# Mutating a nanobody against a Bacillus XRE family transcriptional regulator

The target is an XRE family transcriptional regulator from Bacillus: MKKQKSKARTWLTTLRKRKRMTQEEIASKSFIDRAYYAQIENGDRNPSEEIRQKIAGILDFHPSTFILADESPFRFAMEQAPMVIAHCDLDLRYTWLFNPHADFSSEESIGMRDDELADNSGTRALMQLKQKVIETGKSFREEITFPLSDGELTYVVFARPLLNGEGKIIGAATASTGISSTDADT

The starting nanobody, numbered sequentially like the target: QVQLVESGGGLVQAGGSLRLSCAASGFTSNNYIMYWYRQAPGKEREWVAAILGLGGRTRYADSVKGRFTISRDNAKNTVYLQMNSLKPEDTAVYYCNVAELVGFFPGPSYWGQGTQVTVSA

Modelled complex:
């Protein structure tokens, strides 16, 4: 059987290490052997839906993060949309990020907070919105203004609680688009 | 006011080298990415290289990998493009571009005036 050889799932490794867990511990709790888990992290094997849900539940992320579609009509269309979509955990650290600024990959962004990249009134307001979602379990729509060297930029942010399979809040999900976000010089 | 001023262009023979500079002023933070683009006559503008402000992570277009090096001097707010092993197909107007970051969101970008690079056969 040819093993799928794609890039390593460094986002998964990052999430595991942030939980201070070994590959053996995750494998044991997922009822799979360590070698199989290591192949999942290395990108040599794709986990079944059942295994995805077990690993995601242990590491407190949404199992849809495992979906590796090279091409889909939805993904293709959304990559050209001026919208950023993301999940974060209870500590406001990104667990998934779609369509960020072109020079950030989702793997490089995993585990970061907004204020670790930039600390301004906009990033603080965004984190406060996410915290309010987590604390209340309610969804919100807010306009968040970011200061710039020459003026300001506003994003409309839709934020909702991110739930696990048991209905427990494990973070927040956001969808954001700029009111004047277009890069006129692209 | 944000300003970008490019310099260092000129005429050079194939196989030669040039170093482009882009001096940036008027920024109130270090949260930006610096780019070089180029536009050859009759062609669309194309990306050449990028450098992030912190840590100096760099990216290159396939056509220039191994020949061009982007760098920045944060104390001078200046980005450089060292161009080695130049080819006639590198002939273009080279533009400095700065994208200001707003967290992980796209932000505004600013363009320099461009500097001409001509590589003779």
């Amino acid at each position: 059987m040819k093993k799928q050889k794609s890039k390593a799932r460094t986002w998964l490794t990052t999430l595991r290490k942030r939980k201070r867990m070994t590959q053996e511990e995750i494998a044991s709790k997922s009822f799979i052997d360590r070698a199989y888990y290591a192949q999942i992290e290395n990108g040599d094997r794709n986990p079944s839906e059942e295994i995805r849900q077990k690993i995601a539940g242990i590491l407190d992320f949404h199992p849809s993060t495992f979906i590796l579609a090279d091409e889909s009509p939805f993904r293709f269309a959304m990559e050209q949309a001026p919208m950023v979509i993301a999940h974060c955990d209870l500590d406001l650290r990104y667990t998934w990020l779609f369509n960020p600024h072109a020079d950030f990959s989702s793997e490089e962004s995993i585990g970061m907070r907004d204020d670790e990249l930039a600390d301004n009134s906009g990033t603080r307001a965004l984190m406060q919105l996410k915290q309010k979602v987590i604390e209340t379990g309610k969804s919100f729509r807010e306009e968040i203004t970011f200061p710039l060297s020459d003026g300001e930029l506003t994003y409309v942010v839709f934020a909702r609680p991110l739930l696990n399979g048991e209905g427990k809040i494990i973070g927040a999900a956001t969808a954001s688009t700029g009111i004047s976000s277009t890069d006129a010089d692209t | 006011q944000v300003q970008l001023v490019e310099s260092g262009g000129g005429l050079v023979q194939a196989g030669g080298s040039l170093r482009l500079s882009c001096a940036a002023s008027g920024f109130t933070s270090n949260n930006y990415i610096m780019y070089w683009y180029r536009q050859a006559p009759g062609k669309e503008r194309e990306w050449v290289a990028a450098i992030l402000g912190l840590g100096g992570r760099t990216r290159y277009a396939d056509s220039v990998k191994g020949r061009f090096t982007i760098s920045r001097d944060n104390a001078k707010n200046t980005v450089y493009l060292q161009m080695n092993s130049l080819k006639p197909e590198d002939t273009a107007v080279y533009y400095c571009n700065v994208a200001e970051l707003v967290g992980f969101f796209p932000g505004p970008s600013y363009w320099g005036q461009g500097t001409q690079v001509t590589v003779s056969a």

All structures and binding effects here come from computation, not experiment.

## Round 1: S29F, Y35D, R57I, F105W

In CDR1, Ser29 has no steady contact and Tyr35 hydrogen-bonds to target Asp103. CDR2's Arg57 pairs with target Glu108, while CDR3's Phe105 sits among target Val84, Leu126, Phe146, Tyr155 and Ser176.

The variant scores far below the starting design, which remains the incumbent. No reliable pose emerges, but acid facing acid, a lost salt bridge and an oversized tryptophan are all plausible causes.

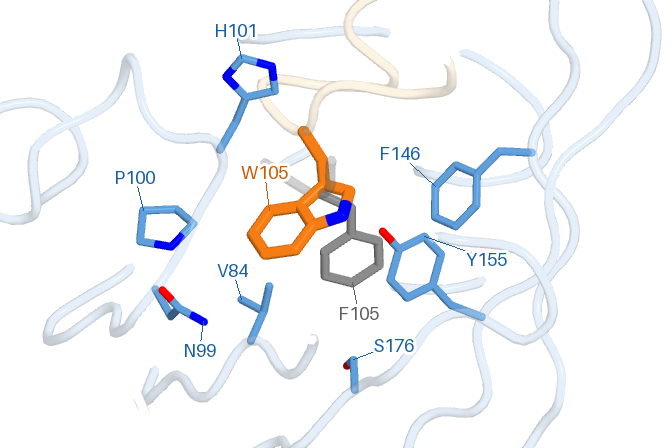
F105W overlaid on the earlier pose near target Val84, Phe146 and Tyr155, with the old side chain gray, the new one orange and target residues blue. Throughout, dashed lines are the polar contacts of just the one model drawn; only those that persist from model to model count as bonds in the text.

## Round 2: T28Q, E100M, P106R

Thr28 (CDR1) and Glu100 (CDR3) both hydrogen-bond to target Ser149. The backbone of Pro106 (CDR3) bonds to target Tyr155.

These mutations are predicted to destabilize the complex severely, leaving its geometry uncertain. Methionine cannot reproduce glutamate's hydrogen bonds, and removing proline may loosen the loop.

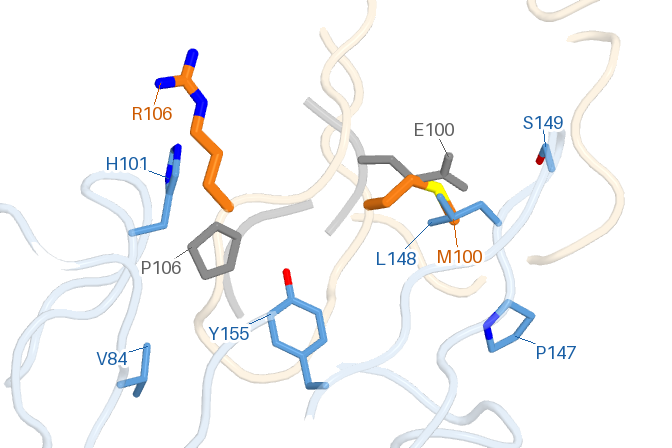
P106R and E100M with target Leu148, Ser149 and Tyr155.

## Round 3: F27Y, L52M, F104L, G107S

Phe27 (CDR1) grazes target Ser149, and Leu52 (CDR2) has no steady partner. In CDR3, Phe104 fills a hydrophobic patch including target Tyr94, Leu97, Phe104 and Leu117, while Gly107 brushes target His101 and Leu153.

The variant scores about level with the incumbent, which stays. Leu104 keeps much of the patch, suggesting that a ring is optional. Met52 reaches target Phe104 and Ser107 bonds to target His101, but binder Arg59 loses its bond to the target Asp103 backbone, perhaps offsetting those gains.

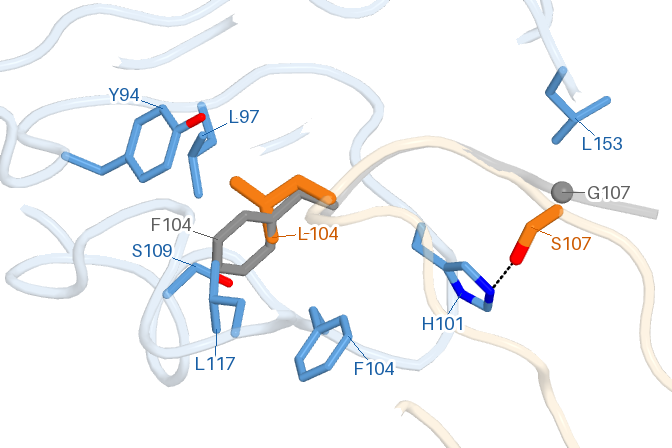
F104L and G107S with target Tyr94, Leu97, His101 and Leu117.

## Round 4: E100D, S109L, Y110R

Within CDR3, Glu100 holds target Ser149, Ser109 has no regular contact, and Tyr110 skims target Asp150.

A sharp reduction in affinity is expected, and the binder cannot be placed reliably. Aspartate keeps the charge but may be too short for the same bonding geometry.

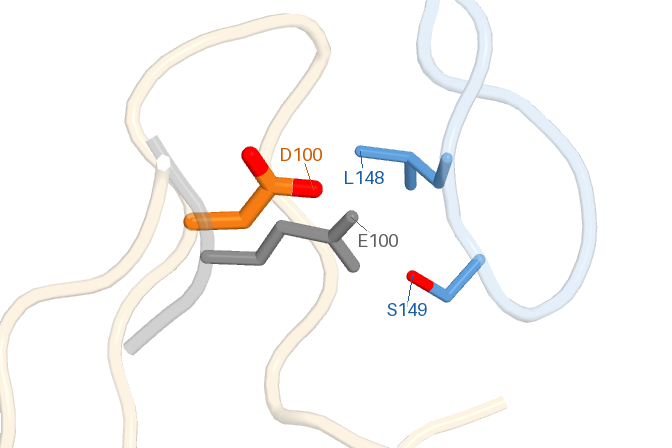
E100D overlaid on the earlier pose beside target Leu148 and Ser149.

## Round 5: Y35F, E100D, P106V

Binder Tyr35, Glu100 and Pro106 hydrogen-bond to target Asp103, Ser149 and Tyr155, respectively.

This combination also scores far below the incumbent, with no dependable pose. Phenylalanine lacks the hydroxyl that suits a carboxylate partner, though the shorter acid or a more flexible loop could matter as much.

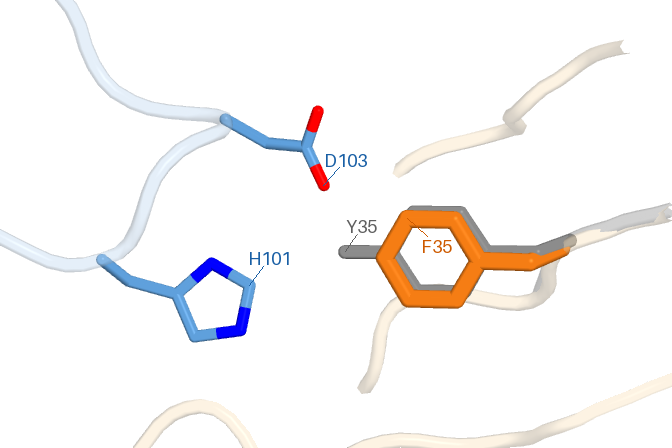
Y35F overlaid on the earlier pose near target His101 and Asp103.

## Round 6: F104P, P106G, P108R

In CDR3, Phe104 occupies the target's Tyr94 patch and bonds backbone to backbone with target His101. Pro106 bonds to target Tyr155, and Pro108 rests on target Leu148.

The trio is predicted to stabilize the complex and becomes the incumbent. In a shifted pose, Pro104 keeps the backbone bond and target Tyr94, Leu97 and Phe104, while Gly106 loses the Tyr155 bond. Arg108 retains Leu148, bonds to the target Asp150 backbone and forms a salt bridge with target Asp183. A long cation suits this acidic edge, although the three effects cannot be separated.

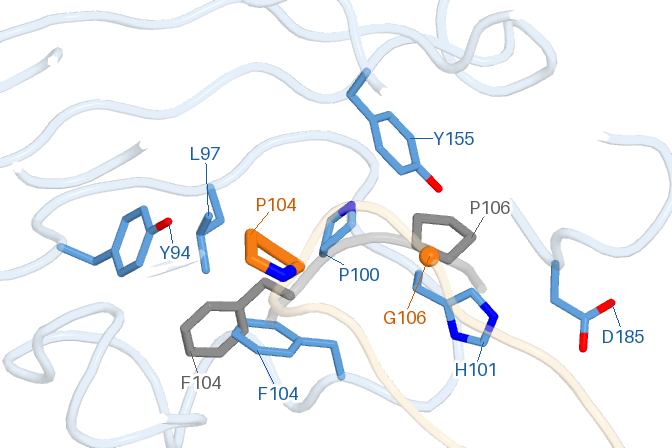
F104P and P106G with target Tyr94, Leu97, His101 and Tyr155.

## Round 7: T28N, P104V, R108L

Binder Thr28 bonds to target Ser149, Pro104 lies in the hydrophobic patch, and Arg108 links target Asp150 and Asp183.

The result scores below the incumbent. Asn28 trades a side-chain bond to Ser149 for one to the target Leu148 backbone, and Val104 loses target Phe104. Leu108 keeps only Leu148, so arginine's polar tip may be missed.

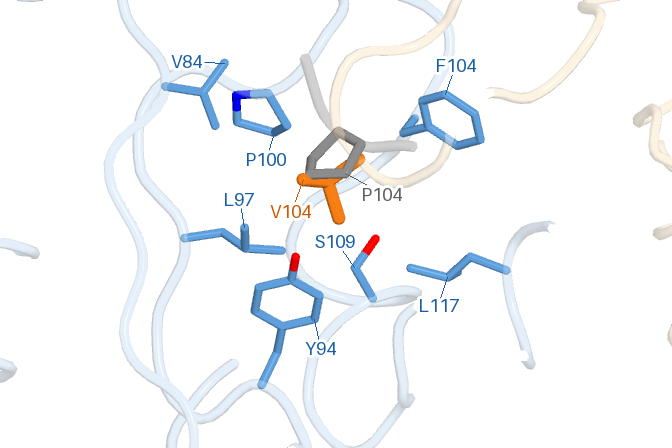
P104V with target Tyr94, Leu97 and Phe104.

## Round 8: S29I, V102L, G106A

Ser29 (CDR1) has no steady partner. In CDR3, Val102 nestles against target Phe146, Leu148 and Leu153, and Gly106 lightly touches target His101 and Tyr155.

Despite their modest size, the changes are expected to reduce affinity greatly. Without a trustworthy pose, crowding at binder position 102 is only a guess.

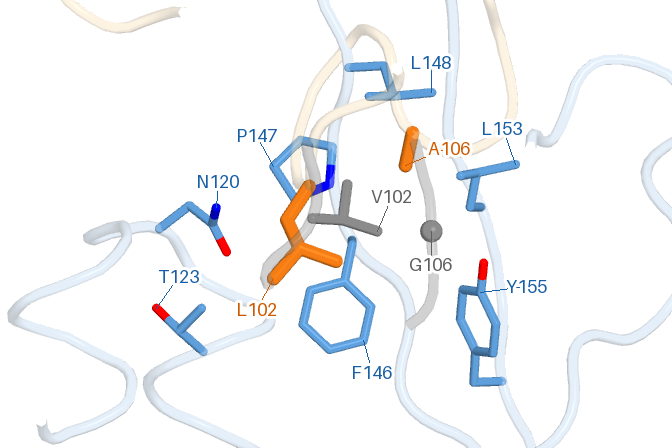
V102L and G106A overlaid on the earlier pose near target Phe146, Leu148 and Tyr155.

## Round 9: Y32I, P104G, R108A

Tyr32 (CDR1) makes no lasting contact, while binder Pro104 and Arg108 engage the target's hydrophobic patch and acidic edge.

The prediction is a strongly destabilized complex with no settled pose. Glycine offers no side chain to bury and alanine no charge, so both CDR3 contacts probably suffer.

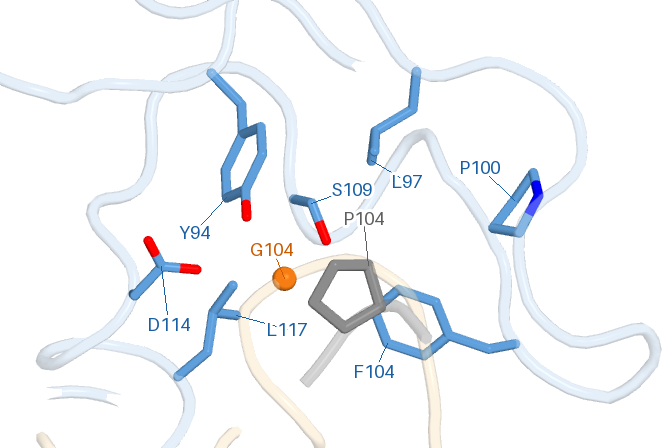
P104G with target Tyr94, Leu97 and Phe104.

## Round 10: I33D, L101V, R108N

Ile33 (CDR1) leans on target Asp103, and Leu101 (CDR3) on target His101, Asp103 and Phe104. Binder Arg108 pairs with target Asp183.

This set scores far below the incumbent and gives no credible pose. Asp33 would face a like charge, and the shorter Val101 and Asn108 may not reach their partners.

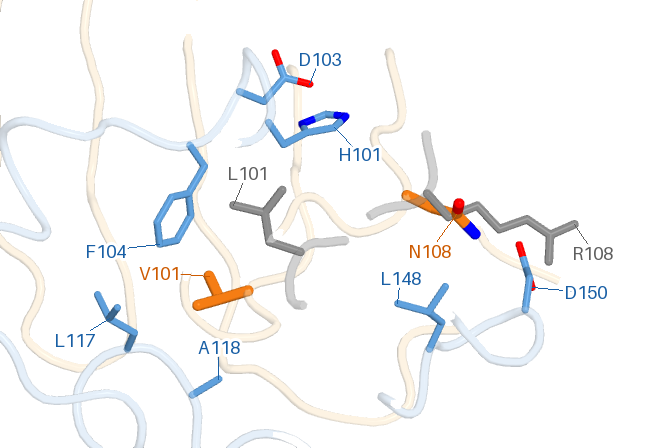
R108N and L101V with target Asp103, Leu148 and Asp150.

## Round 11: A99K, F105L, G106P

In CDR3, Ala99 touches target Asp103, Phe105 fills the pocket around target Val84 and Phe146, and Gly106 grazes target His101 and Tyr155.

Together these are expected to enhance affinity, making a new incumbent. The pose shifts, and Lys99 bonds to the target His101 backbone. Leu105 keeps the pocket contacts except target Leu126. The restored Pro106 regains the Tyr155 bond and meets target Val84 and His101. Better loop seating may outweigh the loss of binder Tyr35's bond to Asp103.

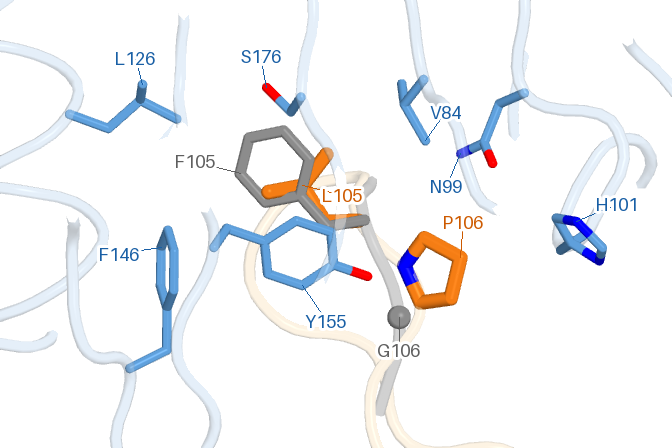
F105L and G106P with target Val84, His101, Phe146 and Tyr155.

## Round 12: I51V, E100D, S109E

Ile51 (CDR2) and Ser109 (CDR3) only brush target Phe104 and Thr186, respectively. Binder Glu100 bonds to target Ser149.

The variant scores well below the incumbent, a large drop. Val51 and Glu109 make no steady contact. Asp100 keeps the Ser149 bonds but sits near target Asp150, and binder Thr28 loses a bond to Ser149 as the pose shifts. Repulsion could explain why every E100D variant fares badly, though none tests it alone.

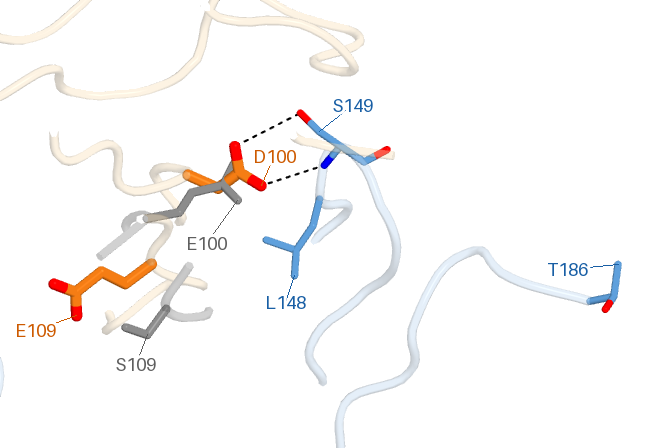
E100D and S109E with target Leu148, Ser149 and Thr186.

## Round 13: T28A, I51L, R57K, V102Y

Binder Thr28 bonds to target Ser149, and Ile51 skims target Phe104. Binder Arg57 now lies on that ring and pairs with target Glu107, while Val102 meets target Phe146 and Leu148.

Heavy destabilization is predicted, and the pose is unresolved. Alanine removes a bonding hydroxyl, and tyrosine, like leucine earlier, may overfill valine's space.

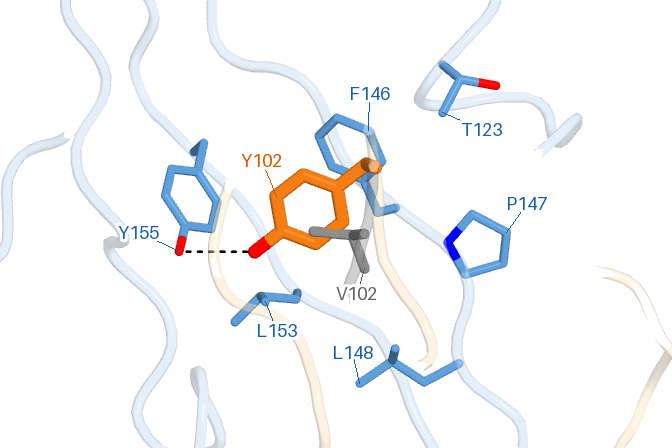
V102Y with target Phe146, Leu148 and Leu153.

## Round 14: G26L, L54F, R57L, R59S

Gly26 (CDR1) grazes target Ser149. In CDR2, Leu54 touches target Leu117, Arg57 and Arg59 lie against target Phe104, and Arg57 also pairs with target Glu107.

Expected affinity is much reduced. Leu26, Phe54 and Ser59 keep their predecessors' partners, but Leu57 merely rests on target Glu108, and several CDR1 contacts disappear. Removing two cations beside an acidic helix is a likely cost.

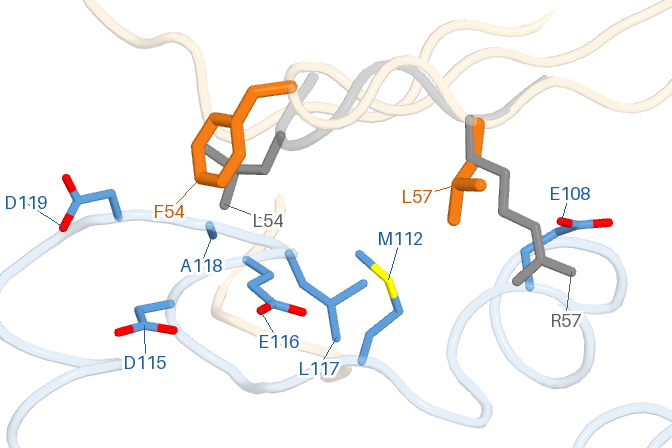
R57L and L54F near target Glu108 and Leu117, with the old binder overlaid on the new pose.

## Round 15: N31Q, I51D, L105H, S109W

Asn31 (CDR1) contacts target Leu117, and binder Leu105 fills the Val84 pocket. Binder Ile51 and Ser109 brush target Phe104 and Thr186.

The mutant scores far below the incumbent. In a shifted pose, Gln31 moves to target Ala118, Trp109 reaches target Asp185, and His105 bonds to target Ser176. That bond may not repay burying a polar ring. Asp51 has no steady contact and could disturb the nanobody's core.

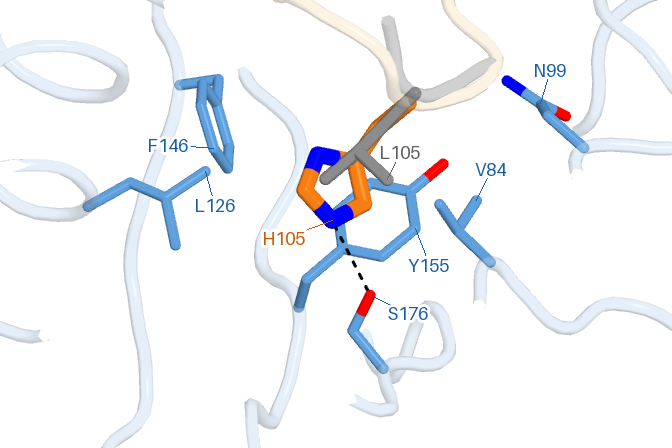
L105H with target Val84, Phe146, Tyr155 and Ser176.

## Round 16: I51F, L52R, G53W, L54R

In CDR2, Ile51 skims target Phe104, and Leu52 touches target Phe104, Ser105 and Glu108. Gly53 has no steady contact, and Leu54 meets target Leu117.

The changes are predicted to stabilize the complex and are kept. Arg52 stays on Phe104 while adding a salt bridge to Glu108, Arg54 bonds to the Leu117 backbone, and binder Tyr35 regains its bond to target Asp103. Charge complementarity probably helps. Phe51 and Trp53 make little or no contact, leaving their roles unexplained.

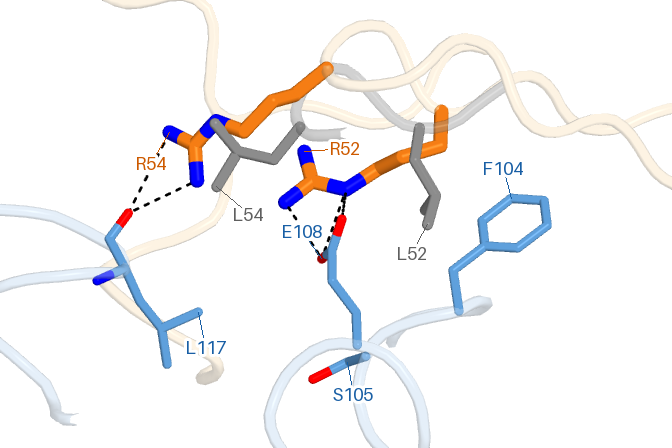
L52R and L54R with target Phe104, Glu108 and Leu117.

## The resulting design and what the target wants

The round 16 design is the overall best, scoring far above the start with a confidently predicted interface. It carries I51F, L52R, G53W, L54R, A99K, F104P, F105L and P108R.

Its sequence: QVQLVESGGGLVQAGGSLRLSCAASGFTSNNYIMYWYRQAPGKEREWVAAFRWRGGRTRYADSVKGRFTISRDNAKNTVYLQMNSLKPEDTAVYYCNVKELVGPLPGRSYWGQGTQVTVSA

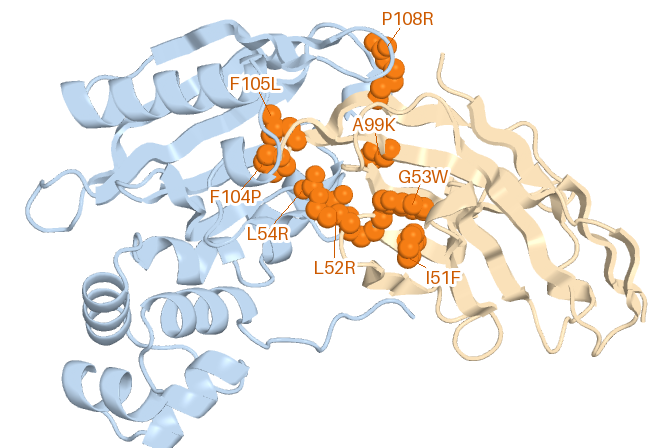
The final complex, with the target pale blue, the binder pale orange and side chains that differ from the start as orange spheres.

Since mutations always came in groups, each preference is an inference. The predictions favor a compact, hydrophobic CDR3 tip: Val102 against target Phe146 and Leu148, Pro104 against target Tyr94 and Leu117, Leu105 in the Val84 pocket, and Pro106 bonding through its backbone to target Tyr155.

Around that core, they favor hydrogen bonds from binder Thr28 and Glu100 to target Ser149, and from Tyr35 to target Asp103. Binder arginines at 52, 57 and 59 pair with target Glu108, Glu107 and Asp103 while lying against target Phe104. Binder Arg54, Lys99 and Arg108 reach the target's backbone.

The predictions argue against placing acids near target Asp103 or Asp150, removing the arginines at binder 57 or 108, enlarging Val102, and putting glycine at 104 or a polar or bulkier ring at 105.